Interviewer: The target is the anaerobic benzoate catabolism transcriptional regulator from Microbacterium, possibly just one domain of it: MVDTERSSALAHVIKTFRTEHVKMSRKELAKRSGVNESTIQKIEDGRSPNPGIFTIAAIAVELGLDVTDLLRRRTGPLRPQSLPRPAAPKSADDS

The starting nanobody, numbered sequentially along its chain, is: QVQLQESGGGLVQAGGSLRLSCAASGNTSSILSRGWYRQAPGKEREFVAAIYRDGRIGYADSVKGRFTISRDNAKNTVYLQMNSLKPEDTAVYYCASNGPSYWGQGTQVTVSS

Co-folded model of the target and the binder:
Amino acid sequence: MVDTERSSALAHVIKTFRTEHVKMSRKELAKRSGVNESTIQKIEDGRSPNPGIFTIAAIAVELGLDVTDLLRRRTGPLRPQSLPRPAAPKSADDS
Amino acid sequence: QVQLQESGGGLVQAGGSLRLSCAASGNTSSILSRGWYRQAPGKEREFVAAIYRDGRIGYADSVKGRFTISRDNAKNTVYLQMNSLKPEDTAVYYCASNGPSYWGQGTQVTVSS
Repeated sequence: MVDTERSSALAHVIKTFRTEHVKMSRKELAKRSGVNESTIQKIEDGRSPNPGIFTIAAIAVELGLDVTDLLRRRTGPLRPQSLPRPAAPKSADDS
Repeated sequence: QVQLQESGGGLVQAGGSLRLSCAASGNTSSILSRGWYRQAPGKEREFVAAIYRDGRIGYADSVKGRFTISRDNAKNTVYLQMNSLKPEDTAVYYCASNGPSYWGQGTQVTVSS
């Protein structure tokens, strides 16, 4: 159960960054990262619950992602992380 | 650690232009990508544009052709040139690095009709 949640969150982040942000084919990511295309597909489909750290790192570099954030973001894909906010309040146009 | 500081936001009429800047400091050798996200009132934060270490550039479909991301590596700064602005572009714009890993405090862009 925990591994399924981790693989689903990881899958979503990798697929979203590849397809929507970097706009890179799975084949091109495979070529750049040295990870087999079939392995990337299994990860993106949530069918590889525990990919090796070196596999995740190779993919992360090519997608411009911090590998440690991939490993920590099991449930919150693509949302801004909890960075310390500056003390400035929001303007009145928040709605 | 990487620190990001946005600037260049403001109020502009529809059809107008703004240029946002994002300076990075700290451990900038760890930066794999630089980009921009935005959050409009009542909406989730969305991707706008990114530039990658190898020079690849990605844009959200809603801004393609109107916005241009560029960088000045000597200054550790990325820019977002926003042209043909629409009221729908009104949002807080956040500079980010390595996807959502590091991001600044945001700069308000307001496009009046």

Designer: Every structure and binding effect here is a computed prediction, not a measurement.

Interviewer: The first design is p.Pro100Gln, in the binder's CDR3, where proline rests against target Phe17. What happens?

Designer: It ranks lower than the start and has no reliable placement on the target. A flexible, polar glutamine may be a poorer partner for the phenylalanine ring.

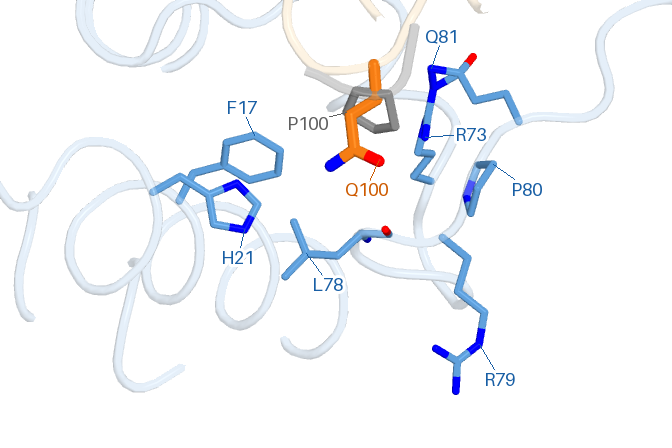
The p.Pro100Gln edit near target Phe17 and His21, with the old side chain gray, the new one orange and target residues blue. Dashes in these pictures mark polar contacts in a single prediction; a bond that most other predictions lack is treated as absent in the text.

Interviewer: What about p.Pro100Tyr/p.Ser101Arg? That replaces the same proline and the neighbouring serine, which hydrogen-bonds to target Asp69.

Designer: The predicted effect is positive, making this the running best. The pose shifts, with Tyr100 against target Phe17 and Arg101 forming a salt bridge to target Asp66. Both aromatic packing and charge pairing could help, and I can't separate them.

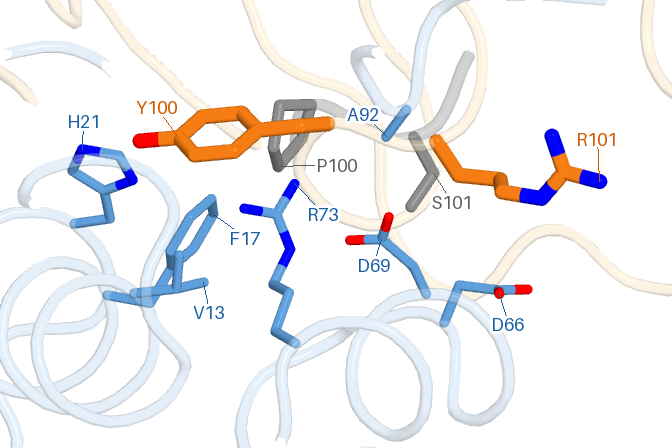
The p.Pro100Tyr/p.Ser101Arg edits with target Phe17, Asp66 and Asp69.

Interviewer: Next is p.Asp54Ser/p.Arg56Tyr/p.Asn98Gln. In CDR2, Asp54 grazes target Arg32, while Arg56 sits near that positive charge and hydrogen-bonds to the target's Glu62 backbone. In CDR3, Asn98 touches target Asp66.

Designer: This falls far behind in the prediction, and its pose is uncertain. Two charges disappear and an amide side chain lengthens, so no single edit can take the blame.

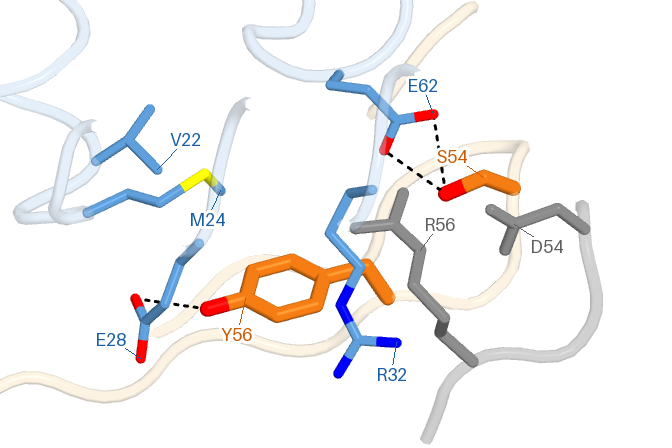
The p.Asp54Ser and p.Arg56Tyr edits with target Glu28, Arg32 and Glu62.

Interviewer: In CDR1, Leu32 lies against target Gly64. How does p.Leu32Trp fare?

Designer: It is predicted to diminish binding sharply, and no dependable pose emerges. Glycine has no side chain, so the binder meets the target's backbone here, probably too closely to fit an indole ring.

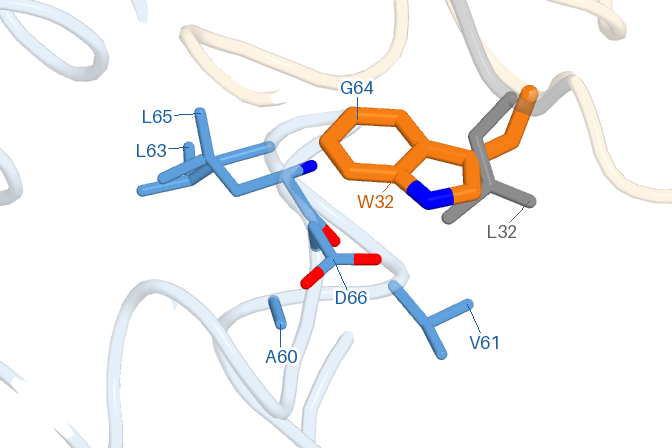
The p.Leu32Trp edit beside target Leu63, Gly64 and Leu65.

Interviewer: And p.Leu32Thr, at the same contact with target Gly64?

Designer: That ranks higher and becomes the running best. Thr32 keeps the contact and adds hydrogen bonds to the backbone of target Gly64 and Leu65, while binder Asn98 gains one to target Asp66. A compact side chain with a hydroxyl seems to use polar backbone groups that leucine cannot.

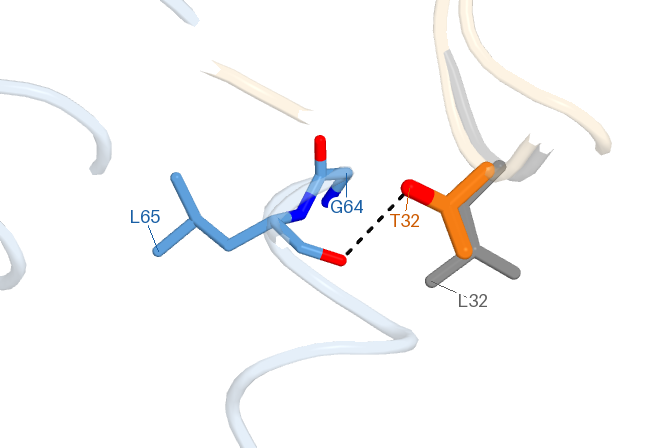
The p.Leu32Thr edit with target Gly64 and Leu65.

Interviewer: Binder Tyr100 now touches target Phe17, Leu83 and Pro84. What does p.Tyr100Leu do?

Designer: The predicted effect is strongly negative, with no trustworthy pose. Leucine is hydrophobic but shorter and branched, so this patch may need the reach or flat face of a ring.

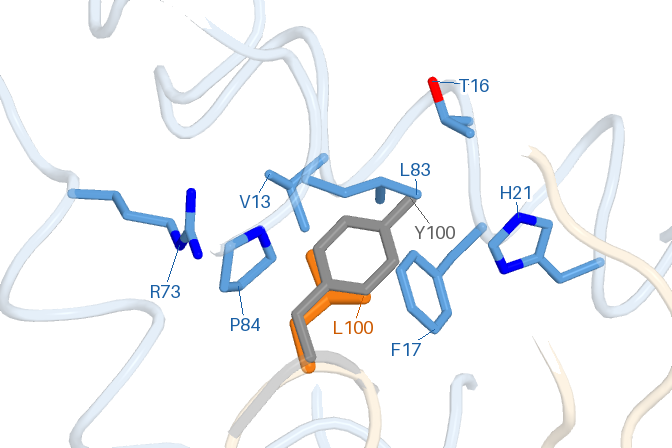
The p.Tyr100Leu edit among target Phe17, Leu83 and Pro84.

Interviewer: In the running best, binder Asp54 forms a salt bridge with target Arg32. What comes of p.Asp54His?

Designer: It comes out ahead in the prediction and is carried forward. His54 only brushes target Arg32, so its own contacts don't explain the gain. Nearby, binder Arg56 trades its hydrogen bond to the target's Glu62 backbone for one to the Lys23 backbone, and settles against target Val22 and Met24. That rearrangement may outweigh the lost salt bridge.

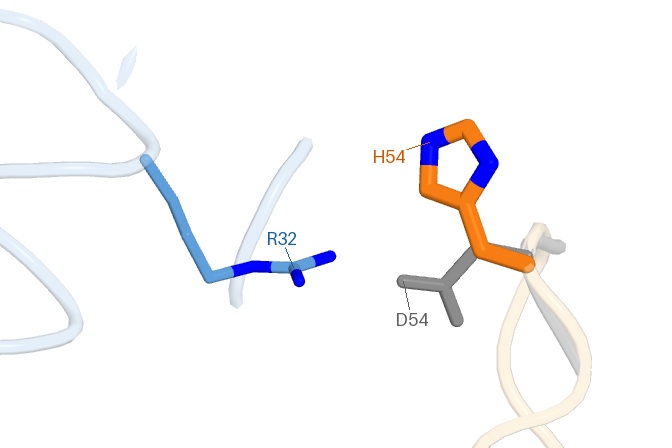
The p.Asp54His edit beside target Arg32.

Interviewer: Then p.Gly58Asp, where the CDR2 glycine makes only glancing contact with target His21?

Designer: It ranks much lower, and the binder's position becomes unclear. There may be no room for a side chain, or the new negative charge may sit badly near target Glu20.

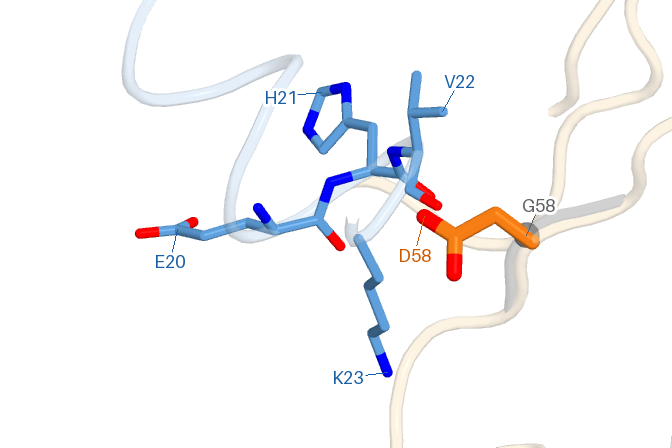
The p.Gly58Asp edit near target Glu20, His21 and Val22.

Interviewer: Consider p.Arg56Tyr/p.Gly58Asp/p.Asn98Arg. Binder Arg56 hydrogen-bonds to the target's Val22 and Lys23 backbone, contacts Val22 and Met24, and pairs with Glu28, though it remains near Arg32. Binder Gly58 skims target His21, and Asn98 hydrogen-bonds to target Asp66.

Designer: Together they are predicted to diminish binding greatly, leaving no credible pose. Since p.Gly58Asp does that alone, this says little about the other two edits.

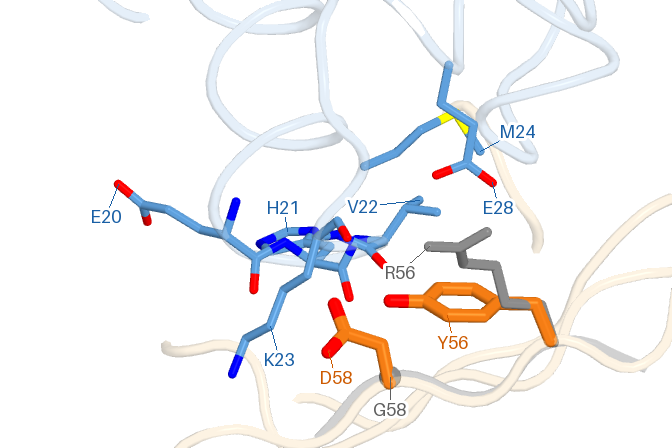
The p.Arg56Tyr and p.Gly58Asp edits with target His21, Lys23, Met24 and Glu28.

Interviewer: What if p.Arg56Tyr alone replaces that arginine, with its backbone hydrogen bonds and salt bridge to target Glu28?

Designer: It comes out behind in the prediction. Tyr56 lies against target Val22, Met24 and Arg32, but those polar links are gone. They appear to be worth more than relief from the like charge of target Arg32.

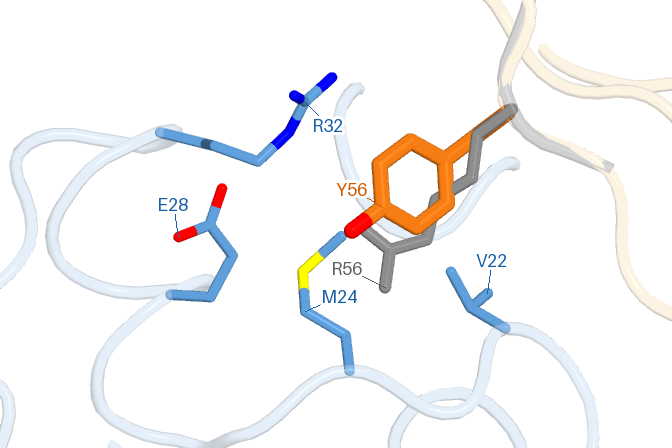
The p.Arg56Tyr edit with target Val22, Met24, Glu28 and Arg32.

Interviewer: Back in CDR1, Ser33 touches target Gly64 and hydrogen-bonds to its backbone. How about p.Ser33Thr?

Designer: That ranks far lower, without a well-defined pose. The hydroxyl is still available, so the likely trouble is the extra methyl group crowding a close approach to the backbone.

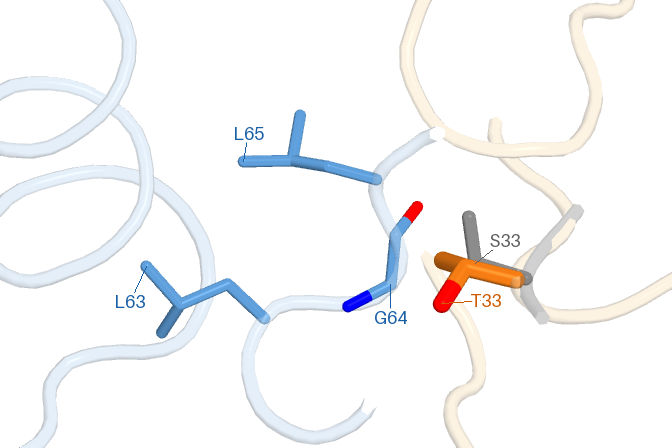
The p.Ser33Thr edit beside target Leu63, Gly64 and Leu65.

Interviewer: Now p.Tyr52Asp/p.Gly99Arg/p.Tyr102Lys. In CDR2, Tyr52 covers target Val22, Leu63 and Gly64. In CDR3, Gly99 makes a backbone-to-backbone hydrogen bond with target Gly64, and Tyr102 lightly touches target Asp66.

Designer: The design lands well behind in the prediction and has no convincing placement. Putting a charge against hydrophobic residues could be costly, as could a bulky arginine at a backbone contact, but neither is isolated.

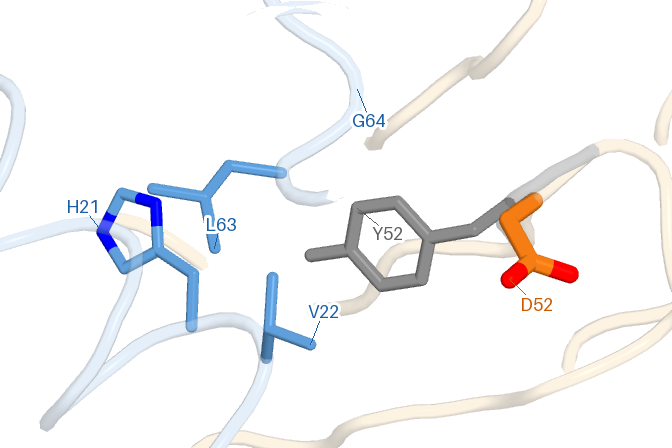
The p.Tyr52Asp edit with target His21, Val22, Leu63 and Gly64.

Interviewer: The edit p.Thr32Leu restores the binder's original residue, replacing the threonine bonded to the backbone of target Gly64 and Leu65. What follows?

Designer: A large negative effect is predicted. Leu32 still touches target Gly64, but those hydrogen bonds vanish, along with the one from binder Asn98 to target Asp66. This mirrors the forward edit and supports the hydroxyl's importance.

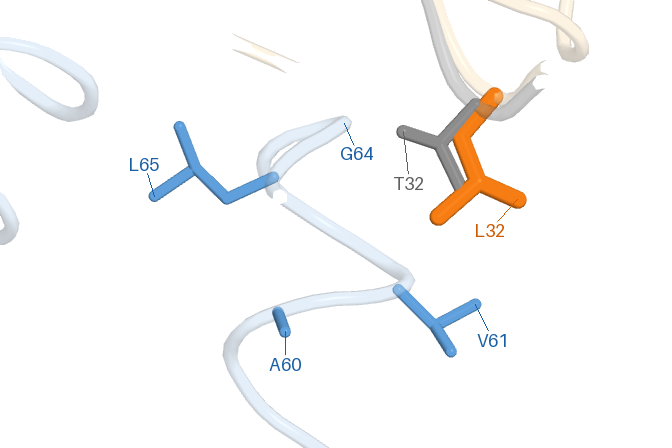
The p.Thr32Leu edit with target Val61, Gly64 and Leu65.

Interviewer: What about p.Arg34Met/p.Tyr52Phe/p.Tyr59Arg? Arg34, in CDR1, has no consistent target contact. In CDR2, Tyr52 meets target Val22, Leu63 and Gly64, and Tyr59 makes a backbone hydrogen bond with target Lys23.

Designer: This is predicted to boost binding and takes over as the running best. Met34 likewise has no lasting contact, Arg59 keeps the backbone bond, and Phe52 sits against target His21, Val22 and Leu63. Binder framework residue Tyr37 gains a hydrogen bond to target His21, while binder Arg53 gains contact with target Val61 and a salt bridge to Glu62. Phenylalanine may suit that largely hydrophobic patch, but the credit belongs to the set.

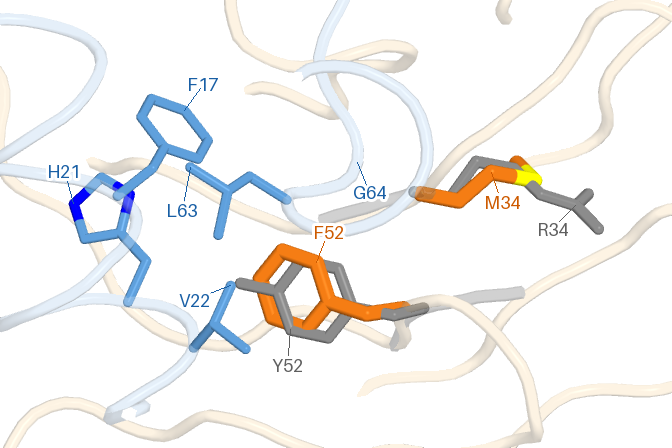
The p.Tyr52Phe and p.Arg34Met edits with target His21, Val22 and Leu63.

Interviewer: With p.Thr32Ser, the binder keeps a hydroxyl where threonine bonds to the backbone of target Gly64 and Leu65. How does it rank?

Designer: Lower than the running best. Ser32 bonds only to target Gly64. Binder Phe52 also loses contact with target Leu63, and binder Asn98 loses its hydrogen bond to target Asp66. Threonine's methyl group may hold the hydroxyl in a useful orientation.

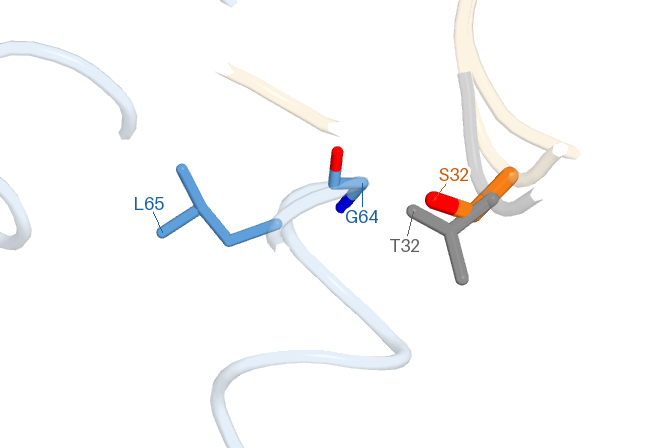
The p.Thr32Ser edit with target Gly64 and Leu65.

Interviewer: And p.Tyr100Lys, where the binder's tyrosine now lies against target Val13 and Phe17?

Designer: The predicted effect is negative. Lys100 still reaches target Phe17 but loses Val13. A slender, charged chain probably covers this helix surface less well than a ring, which fits the glutamine and leucine results too.

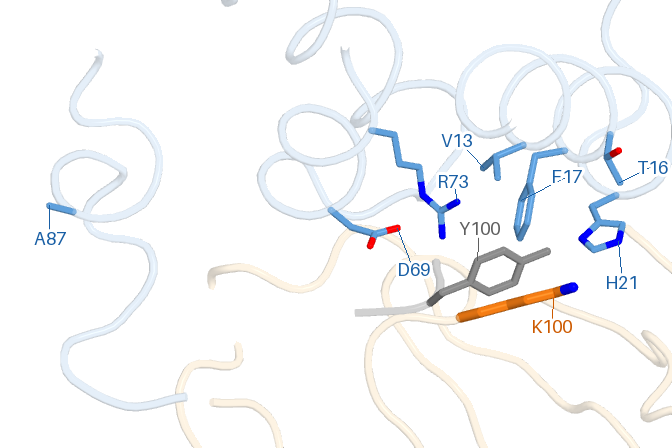
The p.Tyr100Lys edit near target Val13, Phe17 and Arg73.

Interviewer: Which design is best overall?

Designer: The one carrying p.Leu32Thr/p.Arg34Met/p.Tyr52Phe/p.Asp54His/p.Tyr59Arg/p.Pro100Tyr/p.Ser101Arg. It ranks far higher than the start, and its interface is predicted with confidence.

Its sequence is: QVQLQESGGGLVQAGGSLRLSCAASGNTSSITSMGWYRQAPGKEREFVAAIFRHGRIGRADSVKGRFTISRDNAKNTVYLQMNSLKPEDTAVYYCASNGYRYWGQGTQVTVSS

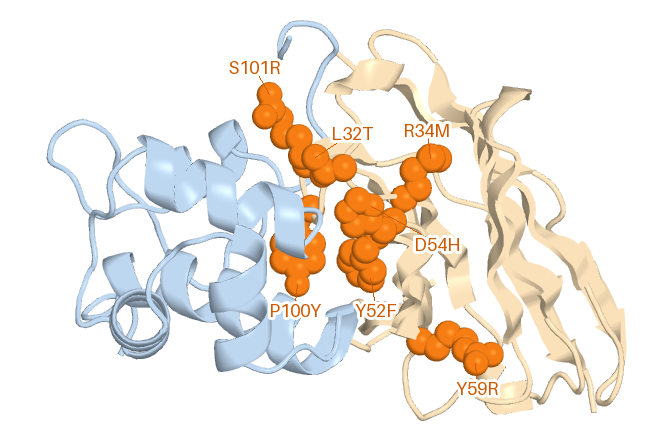
The whole final complex, with the target pale blue, the binder pale orange and side chains that differ from the start as orange spheres.

Interviewer: So what does this target want from a binder?

Designer: The predictions favor small residues that hydrogen-bond to the target's loop backbone at Gly64 and Leu65. On the binder, that means threonine at 32 and serine at 33, with Gly99 adding a backbone bond and Asn98 reaching target Asp66.

They also favor aromatic rings on the neighbouring surfaces: binder Tyr100 against target Val13 and Phe17, Phe52 against target His21, Val22 and Leu63, and framework Tyr37 and Phe47 against target His21.

Salt bridges complete the modelled interface, joining binder Arg53, Arg56 and Arg101 to target Glu62, Glu28 and Asp66 respectively, and binder Asp61 to target Lys23. Of these, only Arg56 is replaced on its own, and arginine is preferred to tyrosine. A salt bridge isn't always worth keeping, though, since histidine outranks aspartate at binder position 54.

On the binder, the predictions argue against anything larger than threonine at 32 or serine at 33, against aspartate at 58, and against giving up the aromatic ring at 100.